Mutating a minibinder against an Rrf2 family regulator

The target is a bacterial Rrf2 family transcriptional regulator.

Target sequence: MHEGMMAFSKSWGYGVRALVHLASSEDSERRWQSGELAEETGLPASYLSKILSSLATAGLLDSARGRGGGVRLATPADKIKLSDIAAATDDLPGEEPSTGAMIGAPETLVAGLSERWQPYRRGLLEYLATTTVADLMDK

Starting binder sequence: SPFEELKKQLKQAKKFLAELIEILKKLSKETPVSEEIKEAIKKLQEQSEEIQDGNAVEDKMIVYALVQKAFKILKKILSQ

Structure prediction before any mutation:
């Protein structure tokens, strides 16, 4: 129950951490099995395998099957925006809250709260669109 | 700078989340709501209080997820 909501929030975060780890690796051509990456990063292996598959489908990782397979960056770290990761993990901030079929005073309350929320939502989207994996590698 | 503006917006987003949770709690006292909705509000408040005061990228997305959940609960209460 609570794990489902945290998993939604965490999928993007785990993706970011995995990509930063891969970008920080001394051997950029080394392929990482999901289990190896989970062990090195401390990320939950069950979530990581699915997340890596999503990133590969999005073209951010290069994936090879079999012995000697695994993942590595397919897109340079300075070209991977945090929004690219959010899109790949299907975790972009959802559609704006809507009133749906609500009418009258309930619609007004929801619309007013939604309007107050929008500047923060837009600020997050801007951060995601302008920040890259390389930006997070700084030490 | 975009980083400084985002930090201000995140702080305000956490305040907005707290305000939204207070609205949910008030509505749940003024309106008959299911035990499921009462438990969801309690869990939401617990999750909000667990947010660390850090700069971790994950914390930013957690605030967003909790706000979205709060809006879902709000709409359920108001559509009863």
């Amino acid at each position: 129950m609570h794990e489902g909501m945290m998993a939604f929030s965490k999928s993007w975060g785990y993706g970011v951490r995995a990509l930063v780890h891969l970008a920080s690796s001394e051997d950029s051509e080394r392929r990482w099995q999901s289990g190896e990456l989970a062990e090195e990063t401390g990320l939950p292996a069950s979530y990581l395998s699915k997340i890596l598959s999503s990133l590969a489908t999005a073209g951010l990782l290069d994936s090879a099957r079999g012995r000697g397979g695994g993942v590595r960056l397919a897109t340079p770290a300075d070209k991977i925006k945090l929004s690219d990761i959010a899109a790949a993990t299907d975790d972009l901030p959802g559609e704006e809250p809507s009133t749906g079929a609500m009418i009258g005073a309930p619609e007004t309350l929801v619309a007013g709260l939604s309007e107050r929320w929008q500047p923060y939502r837009r600020g997050l989207l801007e951060y995601l669109a302008t920040t890259t994996v390389a930006d997070l590698m700084d030490k | 700078s975009p980083f400084e503006e985002l930090k201000k917006q995140l702080k305000q987003a956490k305040k907005f989340l707290a305000e939204l949770i207070e609205i949910l709690k008030k509505l749940s006292k003024e309106t008959p709501v299911s035990e499921e909705i009462k438990e969801a509000i309690k869990k939401l408040q617990e999750q909000s209080e667990e947010i660390q005061d850090g700069n971790a990228v994950e914390d930013k997305m957690i605030v967003y997820a909790l706000v979205q959940k709060a809006f879902k609960i709000l709409k359920k209460i108001l559509s009863q």

All structures and effects on binding described here are computed estimates, untested by experiment.

With the starting design as the baseline, is a gain, a loss or no change expected from the binder mutation I23Y?

Prediction: A large loss. I23, in the binder's first helix, rests against target L113. With tyrosine there, the binder cannot be placed reliably on the target. The larger ring may not fit, but there are no dependable contacts to confirm this.

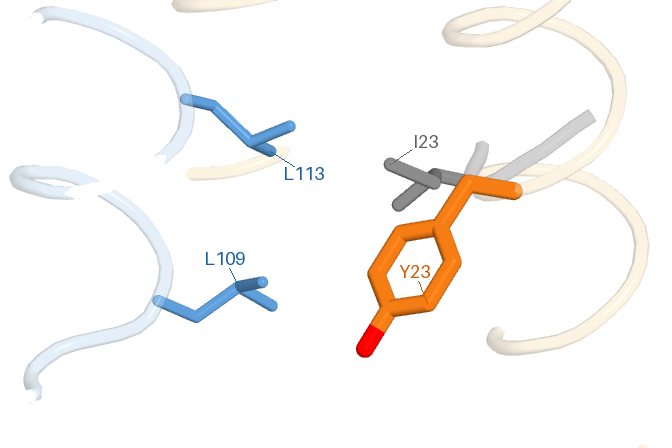
I23Y near target L109 and L113, with the old side chain gray, the new one orange and target residues blue. The close-ups each come from a single predicted structure, whose polar contacts are dashed; some don't hold up in repeat predictions, and the text doesn't count them.

Do P2K and Y64H together make the binder stick better to the target?

Prediction: Yes, modelled binding improves, and this variant becomes the baseline. P2 has no stable contact, whereas K2 lies against target Y127 and hydrogen-bonds to T130 and T131. In the binder's third helix, H64 keeps tyrosine's contacts with target P93, W117, R121 and L124 but gives up Y120. Binder E58 also loses its salt bridge to target R17. The lysine's new bonds plausibly help, though neither mutation is tested alone.

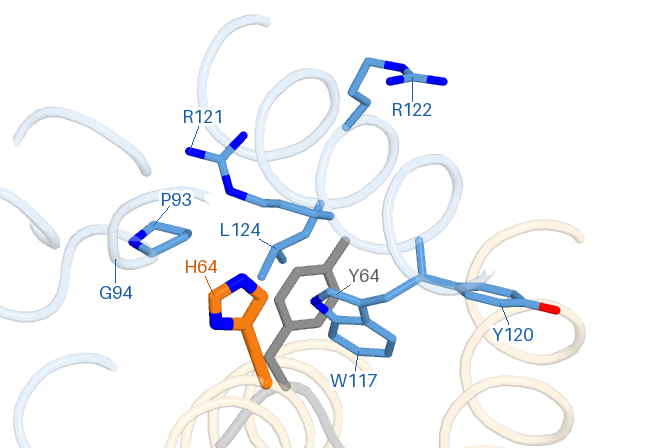
Y64H among target P93, W117, Y120, R121 and L124.

Would one anticipate the variant with Q47M and L66R to bind less well than the baseline?

Prediction: No, comparable binding is anticipated, and the baseline stays. Q47, in the binder's second helix, grazes target M5 and F8, while binder L66 leans on M5. Neither replacement holds a contact, suggesting that this patch contributes little.

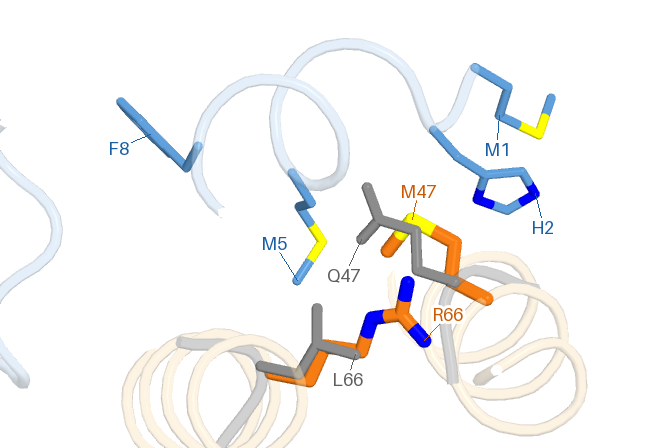
Q47M and L66R near target M5 and F8.

Compared with the baseline, does the variant with H64D and L78G have improved binding?

Prediction: No, computed binding is on a par, and neither mutation is kept. D64 loses target R121 and L124, but retains P93 and W117 and hydrogen-bonds to W117 and the G94 backbone. G78 lacks the side chain that reached target M102 and P106. The changes may offset one another, or each may matter little.

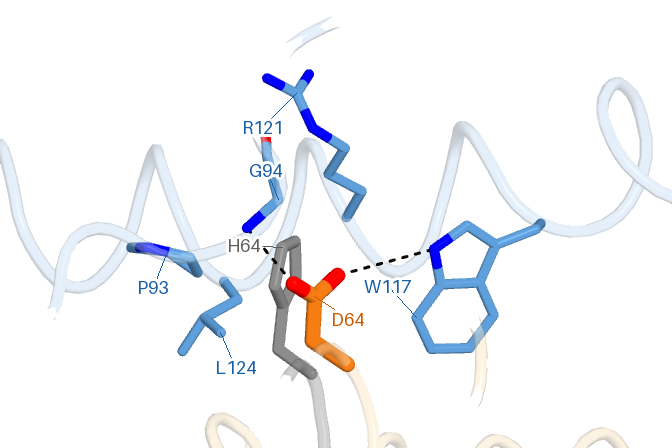
H64D with target P93, G94 and W117.

Does H64R favour or disfavour binding to the target?

Prediction: It is expected to disfavour binding and is dropped. Of histidine's four target partners, arginine keeps only L124, and binder I62, F71 and L78 each lose a contact too. A long, positive side chain probably sits poorly beside target R121, at the cost of packing against P93 and W117.

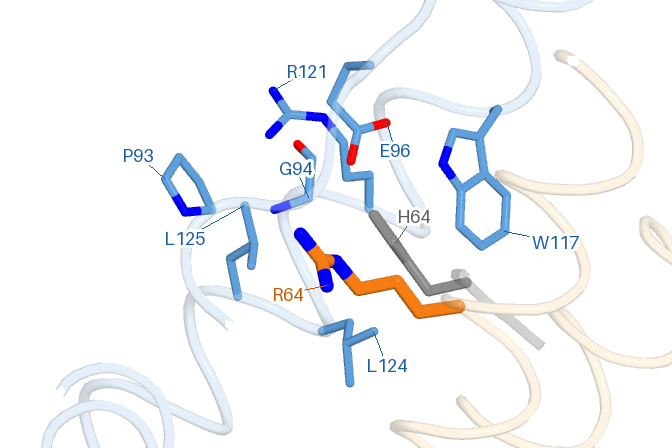
H64R with target P93, W117, R121 and L124.

True or false: do E58D and F71Q together make a weaker binder?

Prediction: True, it is predicted to become far weaker. In the baseline, binder E58 touches target W12 and G13, while binder F71 nestles among target P97, V110, L113 and S114. The variant has no trustworthy bound arrangement. Putting a polar amide in that largely nonpolar pocket is a plausible cause, although shortening E58 could contribute.

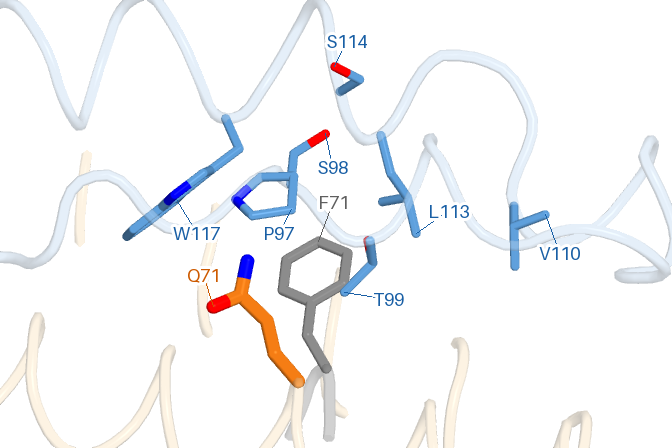
F71Q among target P97, V110, L113 and S114.

Gain, loss or no change from K60M?

Prediction: A gain in modelled binding, so M60 joins the baseline. Both side chains reach from the third helix to target L124, but methionine is uncharged and probably makes a better neighbour for leucine. The binder's first helix also gains contacts, F3 with target Y127 and Q9 with target Y120, while binder Q68 loses a hydrogen bond to the target E95 backbone.

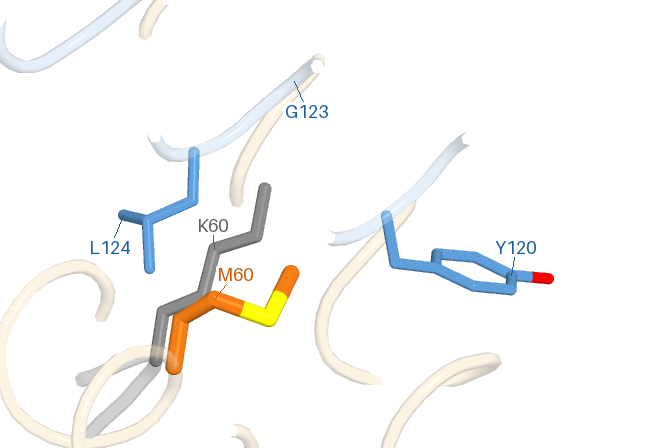
K60M beside target Y120, G123 and L124.

Does combining E19R with F71H make the binder stick better?

Prediction: No, it makes predicted binding much worse. In the first helix, R19 forfeits the salt bridge that E19 makes with target R116. H71 retains target S114 but loses E96, V110 and L113. The smaller, more polar ring seems to fill the pocket poorly, though this pair alone cannot separate the two effects.

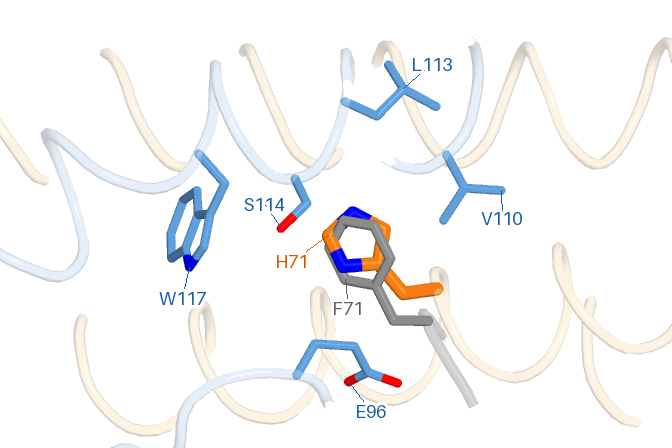
F71H among target E96, V110, L113 and S114.

Would one anticipate weaker binding than the baseline from Q12L with A13T?

Prediction: Yes, weaker binding is anticipated. Both positions lie in the first helix. L12 still meets target Y120, but T13 touches only target W117, where alanine touches both. The binder shifts, gaining contacts with target L109 and losing some with Y127. Threonine's branched side chain may be too bulky against these aromatic rings.

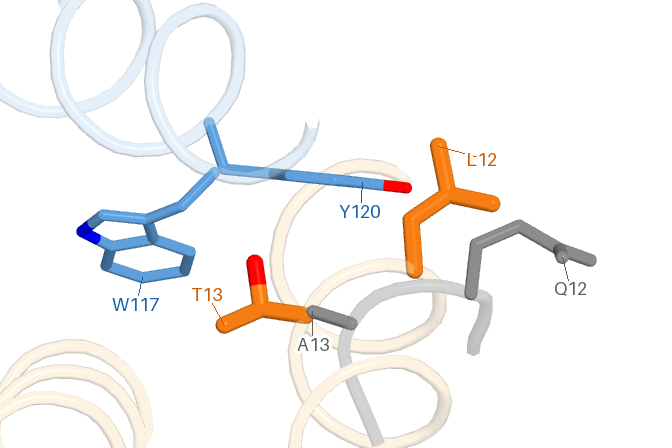
A13T and Q12L beside target W117 and Y120.

Compared with the baseline, has binding improved in the V63F variant?

Prediction: No, computed binding has declined. V63, in the third helix, sits snugly against target W117, which phenylalanine only brushes. The ring probably cannot adopt a suitable angle here, so a larger hydrophobic side chain gives less packing.

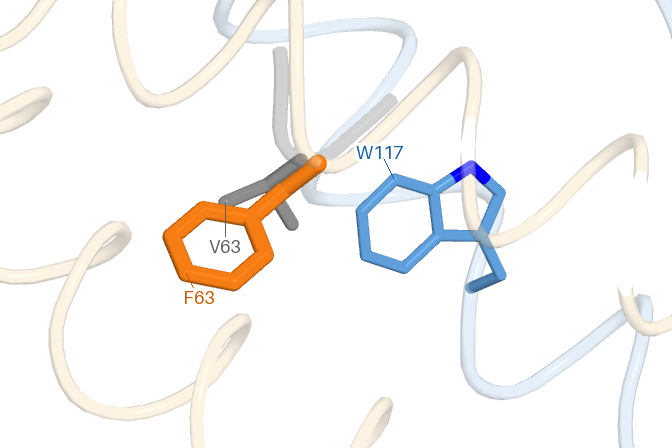
V63F beside target W117.

Does E19N favour or disfavour binding?

Prediction: It is expected to do neither, and E19 stays. Neutral asparagine loses the salt bridge to target R116 and finds no other lasting partner. The bridge therefore appears dispensable, perhaps because water competes well for both charges.

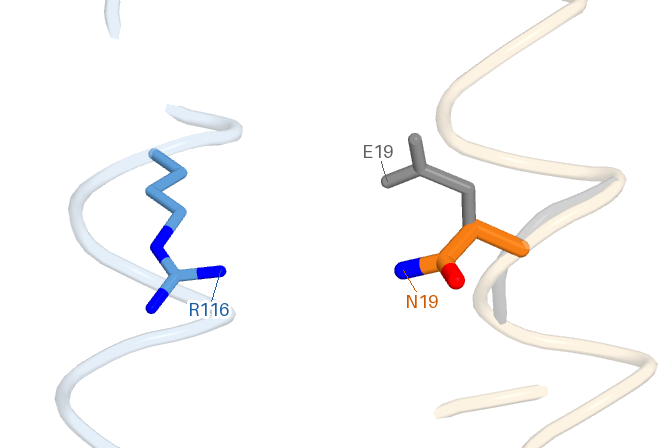
E19N near target R116.

True or false: does M61R with L74F weaken binding?

Prediction: True, modelled binding becomes far weaker. Both sites are in the third helix, where M61 contacts target W12, D91 and L124, and L74 contacts target V110. No reliable complex emerges for the variant. Burying a charge at 61 or crowding the interface at 74 could each be responsible.

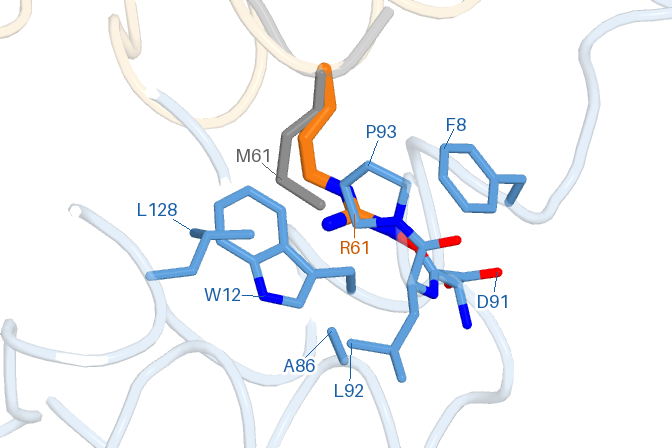
M61R among target F8, W12, D91 and L128.

Gain, loss or no change from L6E with H64F?

Prediction: A loss in computed binding. L6, in the first helix, lies against target L124 and Y127, whereas glutamate only skims Y127. Nearby, binder K2 loses hydrogen bonds and F3 loses its contact. F64 keeps histidine's packing partners but cannot hydrogen-bond to the target R121 backbone. A charge in the nonpolar patch may loosen the start of the helix, though either mutation could contribute.

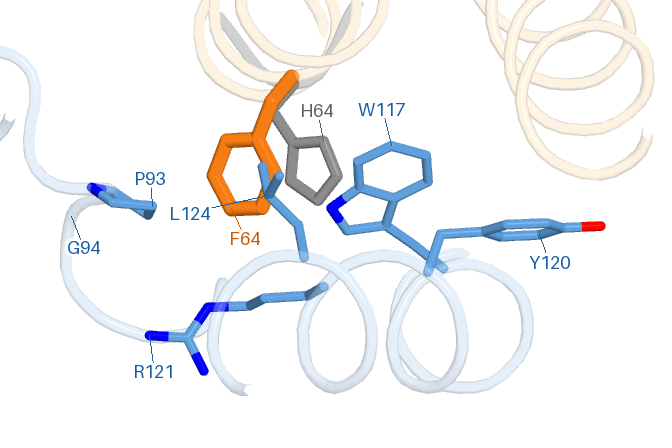
H64F among target P93, W117, R121 and L124.

Does E19R by itself make the binder stick better?

Prediction: No, predicted binding stays roughly where it was, and the baseline is unchanged. The salt bridge gives way to a positive charge close to target R116, yet even this is tolerated. That points to F71H as the main cause of the large loss when the two are combined.

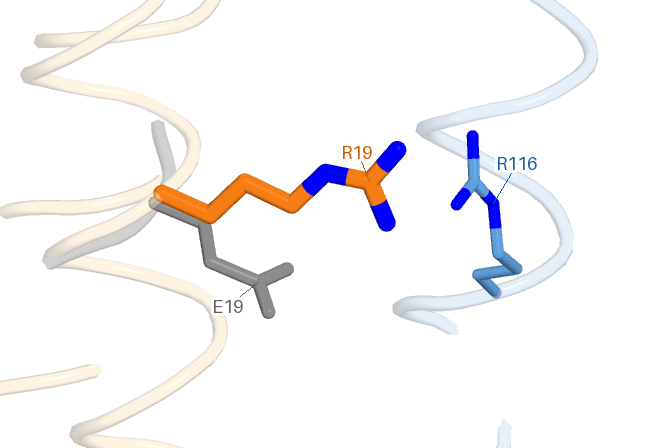
E19R near target R116.

Would one anticipate Q12L alone to weaken binding relative to the baseline?

Prediction: No, comparable binding is anticipated, and Q12 is retained. Glutamine and leucine both rest on target Y120, apparently about equally well. By inference, the earlier loss from Q12L with A13T comes mainly from the threonine.

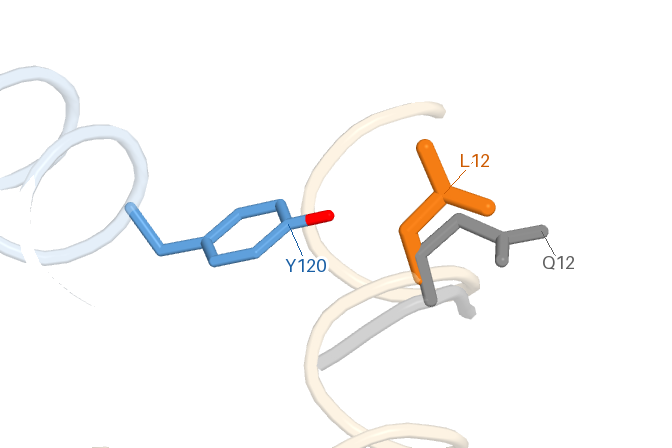
Q12L beside target Y120.

Compared with the baseline, does the variant with L20F and H64A bind better?

Prediction: Yes, modelled binding has improved, and both mutations enter the baseline. In the first helix, L20 scarcely reaches target L113, whereas F20 packs against it and binder I23 loses that contact. A64 gives up target R121 and L124 but keeps P93 and W117. Better coverage of L113 may explain the gain, but the pairing leaves the credit unassigned.

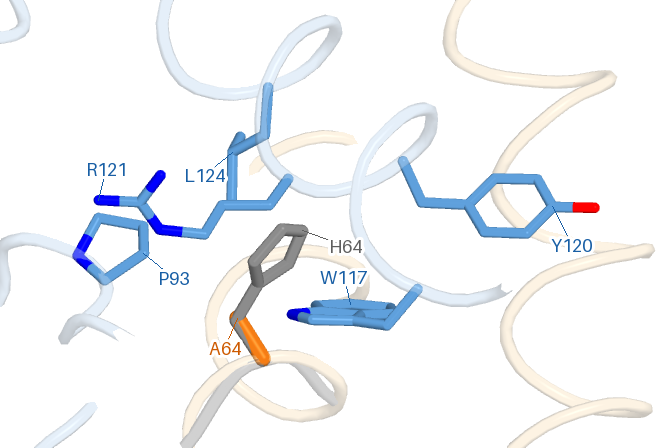
H64A among target P93, W117, R121 and L124.

Does V57L favour or disfavour binding?

Prediction: It is expected to do neither, so V57 stays. At this third-helix position, both side chains touch target W12 and Y127. Leucine's extra carbon brings no new partner, and neighbouring binder E58 loses its contact with W12.

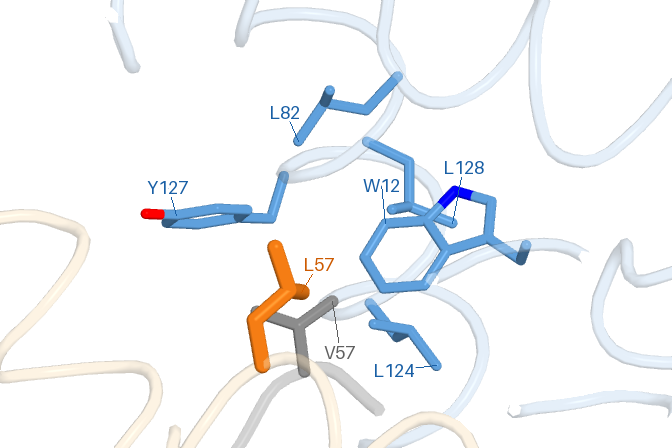
V57L beside target W12 and Y127.

The best design overall carries P2K, L20F, K60M and Y64A relative to the start, and is predicted to bind far better than the starting design.

Final binder sequence: SKFEELKKQLKQAKKFLAEFIEILKKLSKETPVSEEIKEAIKKLQEQSEEIQDGNAVEDMMIVAALVQKAFKILKKILSQ

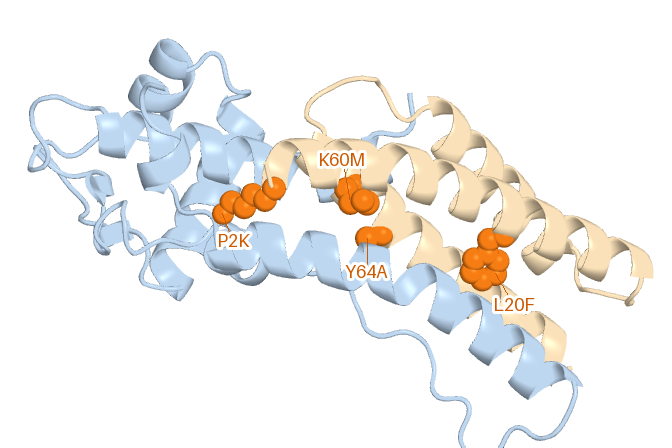
The final complex, with the target pale blue, the binder pale orange and side chains that differ from the start as orange spheres.

The predictions favour a largely nonpolar face built from the binder's first and third helices. F71 fills the pocket by target V110 and L113, F16 and F20 cover L113, and compact V63 and V67 lie against target W117. Methionine is preferred to lysine at binder position 60, beside target L124. The best design also keeps M61 against target W12, L74 against target V110, and L6 and K2 against target Y127, with K2 hydrogen-bonding to target T130 and T131, although these four positions are tested only in paired mutations.

Binder position 13 appears to need a small side chain. Position 64 accepts alanine, histidine or aspartate in the combinations tried, all touching target P93 and W117, while positions 12, 19, 47, 57 and 66 tolerate the replacements tested. The predictions argue against polar residues at 71, arginine at 64, tyrosine at 23 and phenylalanine at 63, and, less certainly, against charges at 6 and 61 or extra bulk at 74.